# Nanobody variants against a Rhizobiaceae DUF995 domain-containing protein

Target, a DUF995 domain-containing protein from Rhizobiaceae: MRKMLSTVGALTFLLSGISAYAVDLPTGAKKVTMEEFKAFADGKHVKVEIFDLEKPVTGDLVWSWKKGTISGKANVDGKMVDVKTKLTFKDGKACSNGKGEKPSCHSIYIDGNKFYEVRDDMKVHAVSTVG

Starting nanobody, numbered sequentially along the chain: QVQLQESGGGLVQPGGSLRLSCAASGFLYIYDVLSWVRQAPGEGREWVSDIRVGSGETYYADSVKGRFTIARDNVKNTLYLLMDSLKSDDTAVYYCARSFLVYGYLQPPHYWGQGTQVTVSS

Predicted structure:
């Protein structure tokens, strides 16, 4: 490990304990209310990347307040799967769950044309690009 | 790289108990799901139970509810299946498996162990 590799990578982010998929919340990102989030994203197609998973996940999704769903397709390690999950809100967070699952909830930050689903420990779970 | 290693299988009489273990190597993420899946001879795989790594929430198939308990030891990074009141129908190879949730939907397992045999017979 220590002898492996790239000096550029090894300085801050190429240690084996660092997730290659980790994304820092941009300095300019602002935490938003769910009303602000709705104004930003409701009904729009977004491209998502999901982090902190063993396998890469991306997707093309629509967040719909009217339907109360997040729906579309995701690429899970090269396999396309359908997504249709319940969208709810609690304590200033956006929450999702499949049938029979408890909701998983994240704070929302916005920077430019992107929104970030952020865990309570401030790590980024997902980044979505609107448009 | 994640590896999963089951142990604790064996021969047991009906009504008996066993505890299966699954040692997981590698980092577990809060959205990961660890599962027990079994396969009886000549049959397809049957989901038995799973646990959400982050929340600790557990789920059971109706066929084992009340008899089996899934648990995880975070320090040892080990998944357990405590099986009580075993029946001949529980005879199978038991696999531990790893998947994750995508917006609350459990994905098909992407890592599997080699399995451990459980045989329930008099």
């Amino acid at each position: 490990m220590r002898k492996m590799l790239s000096t550029v990578g090894a300085l801050t982010f190429l240690l084996s304990g660092i997730s290659a998929y980790a994304v820092d919340l941009p300095t300019g990102a602002k935490k938003v209310t769910m009303e602000e989030f709705k104004a930003f994203a409701d009904g729009k197609h977004v491209k998502v990347e999901i982090f902190d998973l063993e396998k890469p996940v991306t997707g093309d999704l629509v967040w719909s307040w009217k339907k109360g769903t997040i729906s579309g397709k995701a690429n899970v390690d090269g396999k396309m799967v359908d997504v249709k999950t319940k969208l709810t809100f609690k304590d200033g967070k956006a929450c999702s769950n499949g049938k029979g699952e408890k909701p998983s909830c994240h704070s929302i930050y916005i920077d430019g044309n992107k929104f970030y689903e952020v865990r309570d420990d401030m790590k980024v779970h997902a980044v979505s690009t609107v448009g | 790289q994640v590896q999963l290693q089951e142990s604790g299988g064996g021969l047991v009489q009906p009504g008996g108990s066993l505890r299966l273990s699954c040692a997981a190597s590698g980092f577990l993420y809060i959205y990961d799901v660890l599962s027990w899946v079994r396969q009886a001879p000549g049959e397809g795989r049957e989901w038995v139970s799973d646990i959400r790594v982050g929340s600790g929430e557990t789920y059971y198939a109706d066929s084992v509810k009340g008899r089996f308990t899934i648990a995880r030891d975070n320090v040892k990074n080990t998944l357990y299946l405590l099986m009580d009141s075993l029946k001949s129908d529980d005879t199978a190879v038991y696999y531990c498996a790893r998947s994750f949730l995508v917006y609350g939907y459990l994905q098909p397992p992407h890592y599997w162990g080699q399995g451990t045999q459980v045989t329930v017979s008099s």

Every structure and effect described here is a computed prediction, with nothing measured at the bench.

## CDR1 and the rim of the interface

The first design, I30E+H110L, is predicted to be neutral, so the starting nanobody remains the reference. In CDR1, Ile30 lies against target Arg119; glutamate turns that contact into a salt bridge but also comes near the negative charge of target Asp52. In CDR3, His110 rests on target Lys55, which leucine only grazes. Gains and losses may cancel, though the two changes cannot be judged separately.

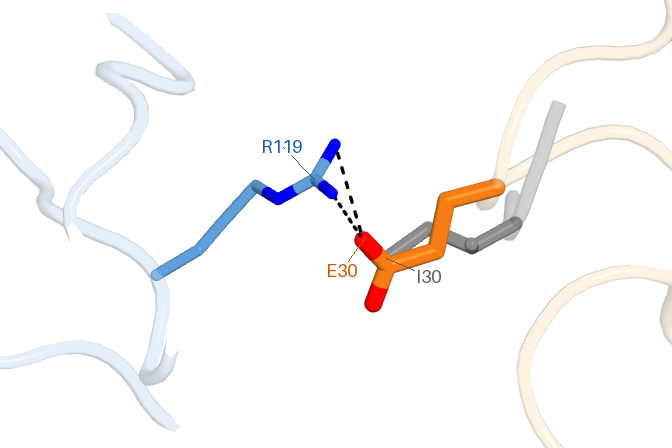
I30E beside target Arg119, with the old side chain in gray, the new one in orange and the target in blue. The close-ups each come from a single predicted structure, whose polar contacts are dashed; the description keeps to bonds found in a majority of the models.

Y31F is expected to reduce affinity and is dropped. Tyr31 of CDR1 sits against target Leu53 and His125 and hydrogen-bonds to target His106. Phenylalanine lacks only the hydroxyl, which suggests that this bond matters, but the variant cannot be placed reliably enough to describe its contacts.

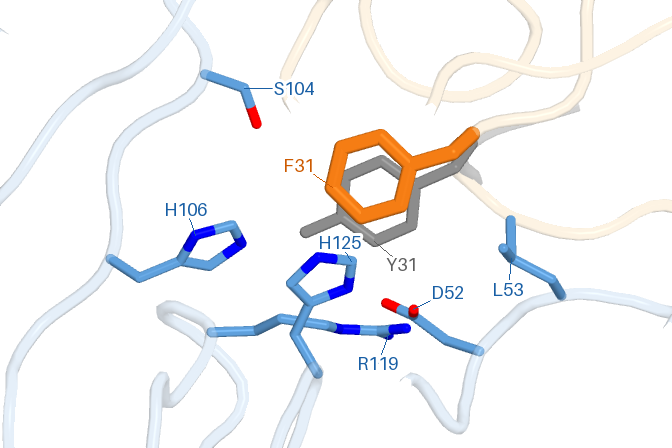
Y31F among target Leu53, His106 and His125.

## Polar contacts from CDR2 and the base of CDR3

Reversing a CDR2 charge with E57R makes no predicted difference, and the reference stands. Glu57 forms a salt bridge with Lys102 in a target loop. Arginine still lies along that lysine despite their like charges, perhaps because solvent screens the pair.

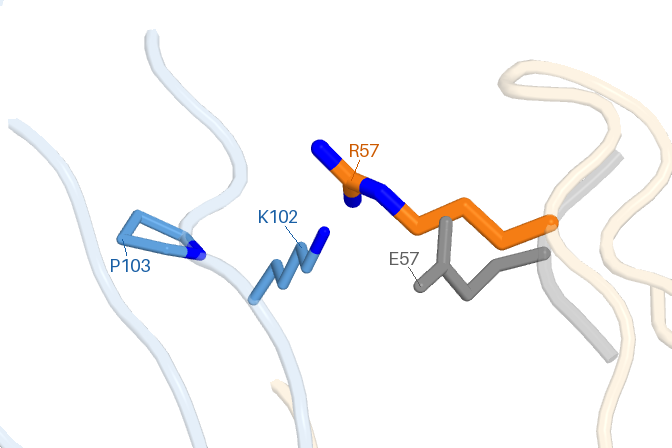
E57R next to target Lys102 and Pro103.

Y59V, also in CDR2, is predicted to be neutral and is not kept. Tyr59 only brushes the target loop from Gly100 to Lys102, and the shorter valine makes no lasting contact. The nanobody shifts, letting its Arg52 hydrogen-bond to the backbone of target Lys102 while bringing its Asp32 near the similarly charged target Glu54.

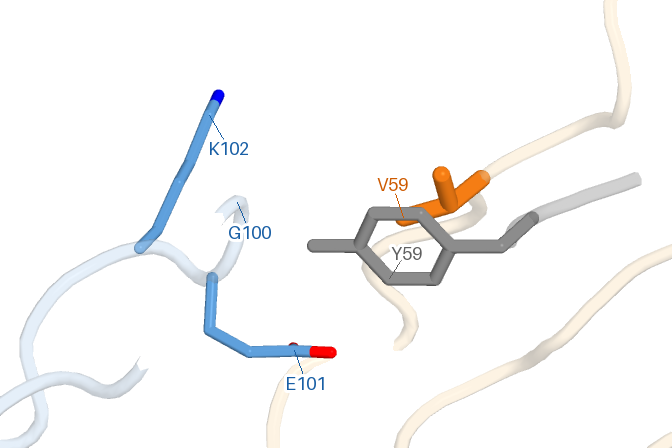
Y59V facing target Gly100, Glu101 and Lys102.

With R98N, at the base of CDR3, predicted affinity stays about level and the reference is unchanged. Arg98 pairs with target Glu54, whereas asparagine has no stable partner on the target. This salt bridge seems to contribute little on balance.

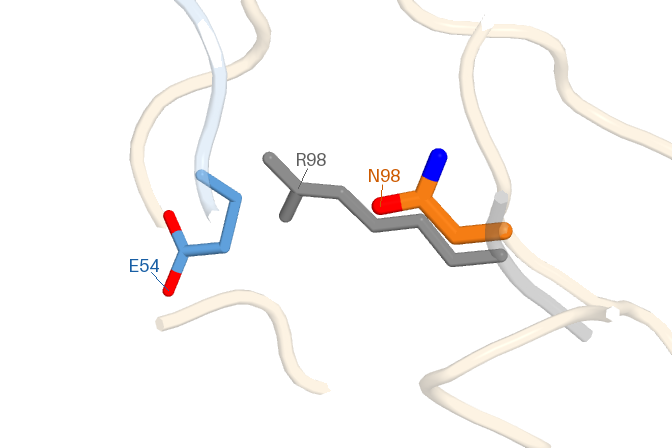
R98N near target Glu54.

## CDR1 against the target's Asp52 loop

Y29S brings a predicted gain and becomes the reference. Tyr29 of CDR1 spreads across target Asp52, Leu53 and Glu54, while serine hydrogen-bonds to the backbone of that aspartate. The nanobody's Tyr31 also picks up a hydrogen bond to target His125. A small polar residue probably lets CDR1 settle against this loop better than a bulky ring does.

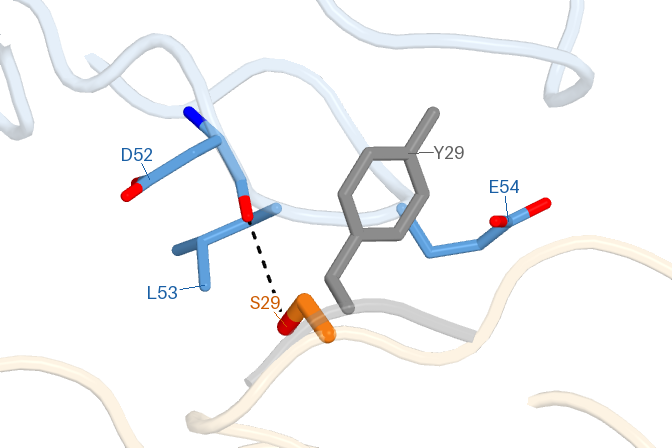
Y29S alongside target Asp52, Leu53 and Glu54.

## The CDR3 tip on the target's strands

Y103F is predicted to be deleterious, so tyrosine stays. Tyr103 nestles among target Ile50, Leu61, Trp63 and Ile70, hydrogen-bonding to target Glu117 and making a backbone hydrogen bond with target Thr85. Phenylalanine loses those bonds and, while still touching target Ile50 and Leu61, now meets target Val48, Val57, Ala74 and Val83. The hydroxyl appears to fix the ring's place in a largely hydrophobic pocket.

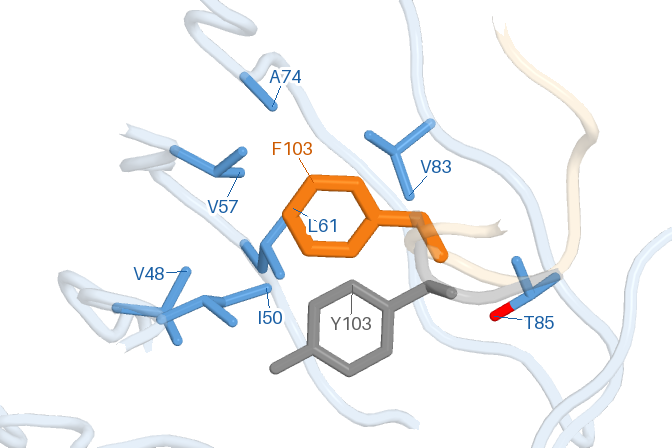
Y103F surrounded by target Val48, Ile50, Val57, Leu61, Ala74, Val83 and Thr85.

Next door, V102L is expected to enhance affinity, and it is carried forward. Both valine and leucine lean on target Val57, and the nanobody's Tyr105 loses its packing against target Lys84, so the contacts do not explain the gain. The longer side chain may simply fill this nonpolar patch better.

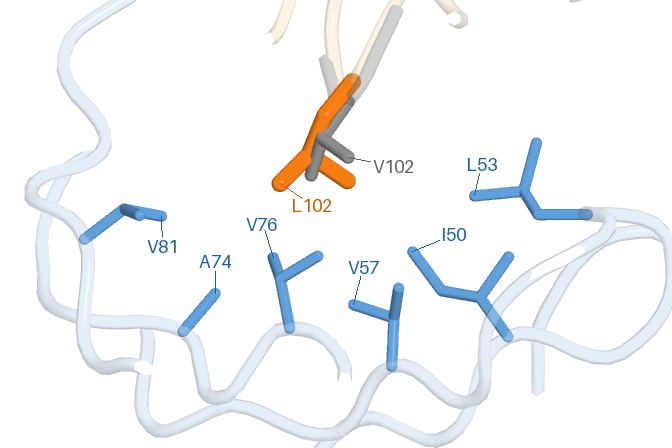
V102L with target Val57 and nearby Ile50, Leu53, Ala74, Val76 and Val81.

## The target's Lys102 and histidine pair

Shortening the CDR2 acid with E57D is predicted to be neutral, and the reference keeps Glu57. Aspartate preserves both the packing and the salt bridge with target Lys102, whose flexible side chain can presumably accommodate either length.

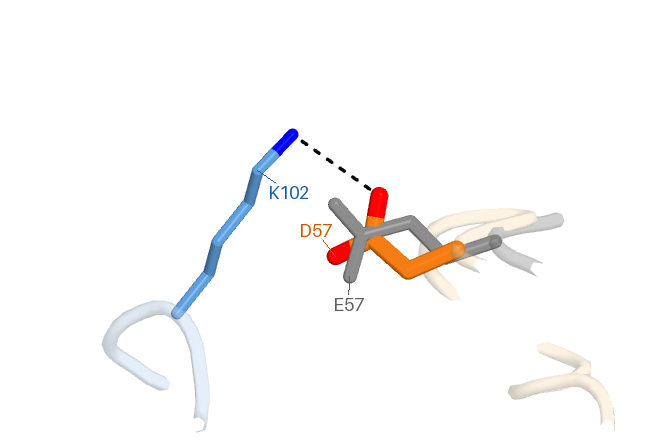
E57D beside target Lys102.

Y31H gives a large predicted loss and is discarded. In the reference, Tyr31 touches target Asp52 and Leu53 and hydrogen-bonds to both His106 and His125 of the target. Histidine bonds to target Asp52 and His125 and still meets Leu53, but no longer contacts His106. A polar ring alone seems insufficient without the reach of tyrosine.

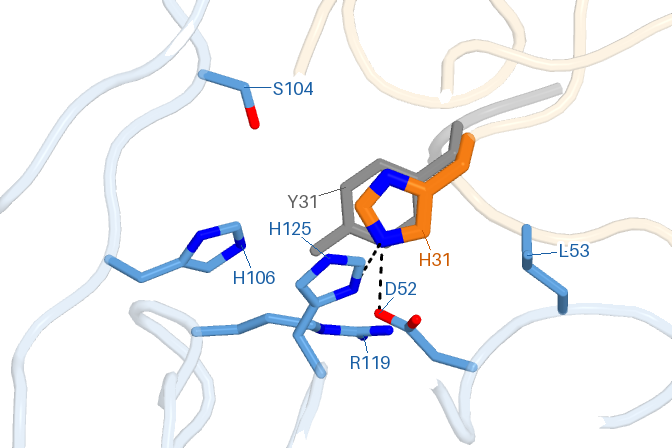
Y31H among target Asp52, Leu53, His106 and His125.

For E57Q the prediction is no real change, leaving the reference as it is. Glutamine stays against target Lys102 and replaces the salt bridge with a hydrogen bond to that residue's backbone. Nanobody position 57 thus appears indifferent to negative, positive or absent charge.

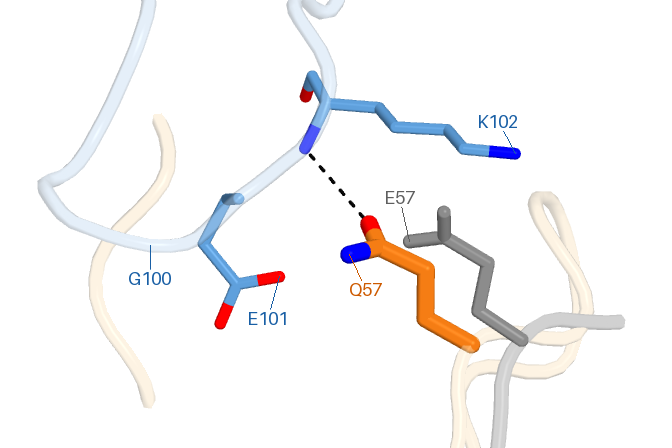
E57Q by target Gly100, Glu101 and Lys102.

## CDR3 along the target's Asp82 to Thr85 strand

Y105Q is predicted to be beneficial and joins the reference. Tyr105 hydrogen-bonds to the backbone of target Lys84 and lies against target Thr85 and Gly98. Glutamine gives up the glycine contact but adds a bond to the backbone of target Asp82, as suits a flexible amide beside a strand. Nearby, the nanobody's Leu102 reaches target Val83 and its Tyr103 gains a backbone hydrogen bond with target Ser96, so the benefit may come from a better seating of the whole tip.

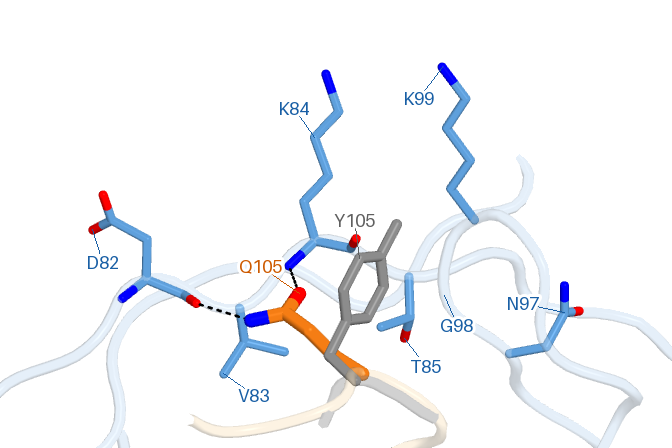
Y105Q with target Asp82, Val83, Lys84, Thr85 and Gly98.

## Around the target's Leu53 and Glu54

A predicted loss follows from Y31N, which is set aside. Of the contacts made by Tyr31, asparagine retains only target Leu53, losing Asp52, Arg119 and both histidines. The amide is probably too short to span the site, and a new hydrogen bond from the nanobody's Tyr111 to target Lys55 does not make up for it.

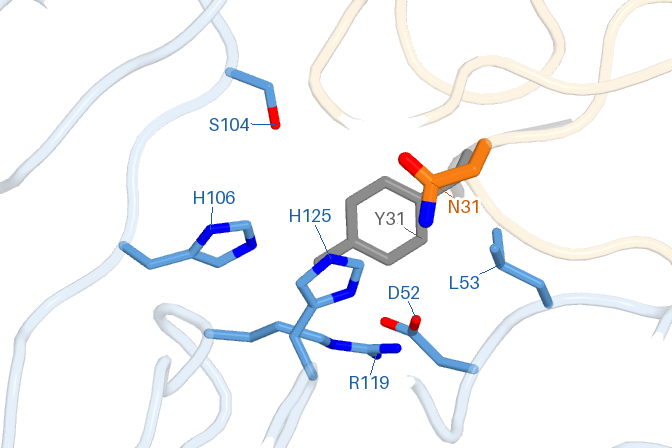
Y31N amid target Asp52, Leu53, His106, Arg119 and His125.

The design D32A+R98D is expected to enhance affinity, and both changes enter the reference. Alanine removes the CDR1 charge that Asp32 holds near target Glu54, yet Asp98 puts a like charge by the same glutamate in place of the Arg98 salt bridge. CDR1 engages the loop further: its Phe27 meets target Glu54, while its Ser29 touches target Leu53 and forms a backbone hydrogen bond with Glu54. Meanwhile the nanobody's Tyr31 and Phe100 lose target Arg119 and Val76, respectively. Relieving repulsion in CDR1 may outweigh a bridge that R98N suggests is dispensable, but neither change is tested alone.

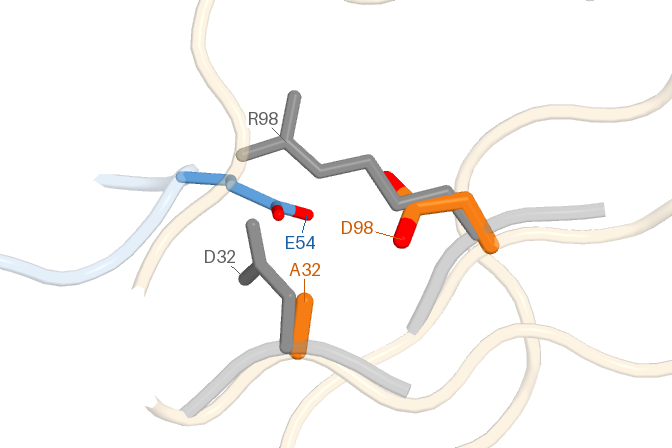
D32A+R98D around target Glu54.

## The CDR2 edge and the CDR3 flank

On this background, E57D is again predicted to be neutral and is not adopted. Glu57 now rests on target Lys102 without a salt bridge. Aspartate restores it, a further sign that this ion pair is worth little.

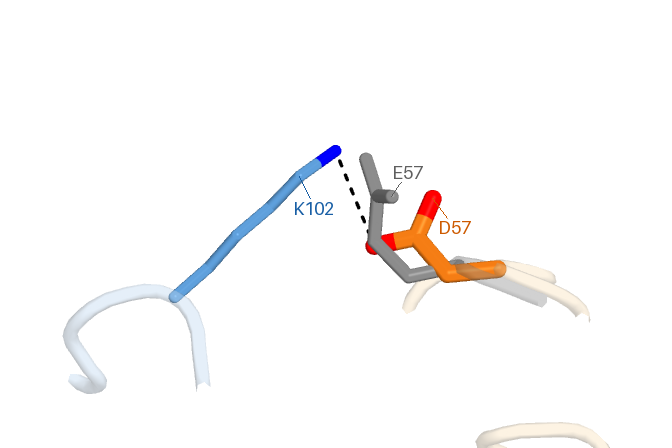
E57D next to target Lys102.

Q105L leaves predicted affinity about where it is, so the reference retains glutamine. Leucine cannot make the amide's bonds to the backbone of target Asp82 and Lys84, and the nanobody's Tyr103 loses its bond with target Ser96. Leucine does, however, lie against target Val83 as well as Thr85, and this nonpolar packing may compensate.

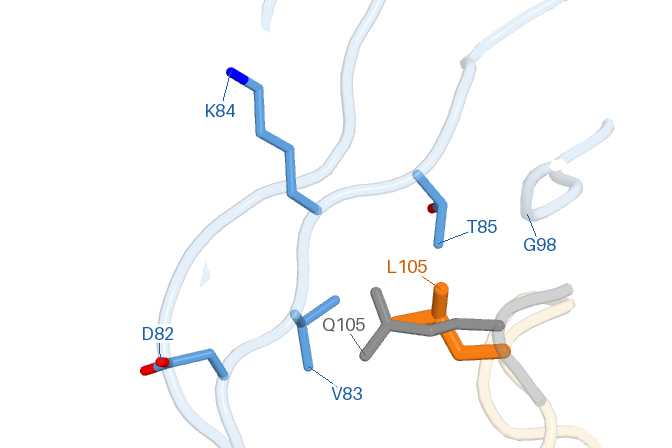
Q105L along target Asp82, Val83, Lys84 and Thr85.

## The aromatic residues at target Leu53

Y31T+F100I is predicted to be strongly deleterious and is rejected. Threonine keeps only target Leu53, abandoning Asp52 and the histidines. In CDR3, Phe100 covers target Leu53, Lys55 and Val57, whereas isoleucine touches target Val76 instead. The result fits the other Tyr31 replacements, but the share due to F100I is unknown.

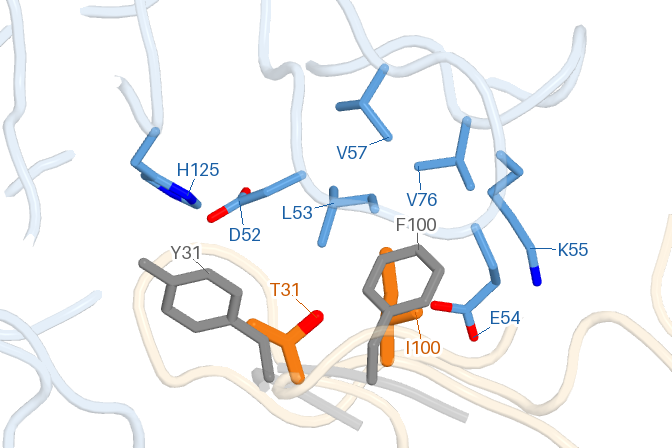
Y31T+F100I with target Asp52, Leu53, Lys55, Val57, Val76 and His125.

## The interface as a whole

The best design is Y29S+D32A+R98D+V102L+Y105Q, with a large predicted gain over the start and a confidently modelled interface.

Its sequence: QVQLQESGGGLVQPGGSLRLSCAASGFLSIYAVLSWVRQAPGEGREWVSDIRVGSGETYYADSVKGRFTIARDNVKNTLYLLMDSLKSDDTAVYYCADSFLLYGQLQPPHYWGQGTQVTVSS

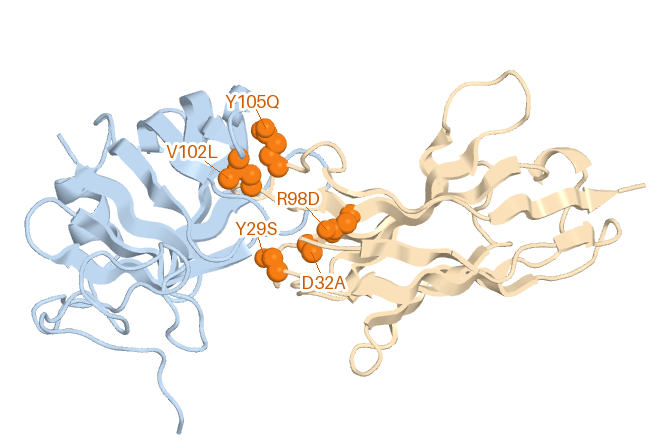
The final complex, with the target in pale blue, the nanobody in pale orange and side chains that differ from the start as orange spheres.

The predictions favor a binder anchored by two tyrosines: Tyr31 spanning target His106 and His125, and Tyr103 in the hydrophobic pocket, bonded to target Glu117. Every replacement tried at either position, even phenylalanine, comes with a predicted loss. The binder's Phe100 is prudent to keep, although its role is never isolated.

Around these anchors, the predictions favor leucine over valine at binder position 102, and glutamine or leucine in place of tyrosine at 105. Against the target's acidic Asp52 to Glu54 loop, they prefer a small serine to a bulky tyrosine at 29, together with the Ala32 and Asp98 pair. Binder positions 57 and 59 look tolerant, as do 30 and 110 when changed together. Salt bridges at the rim offer little predicted return, and the changes to avoid are those that shorten either anchor or remove its hydroxyl.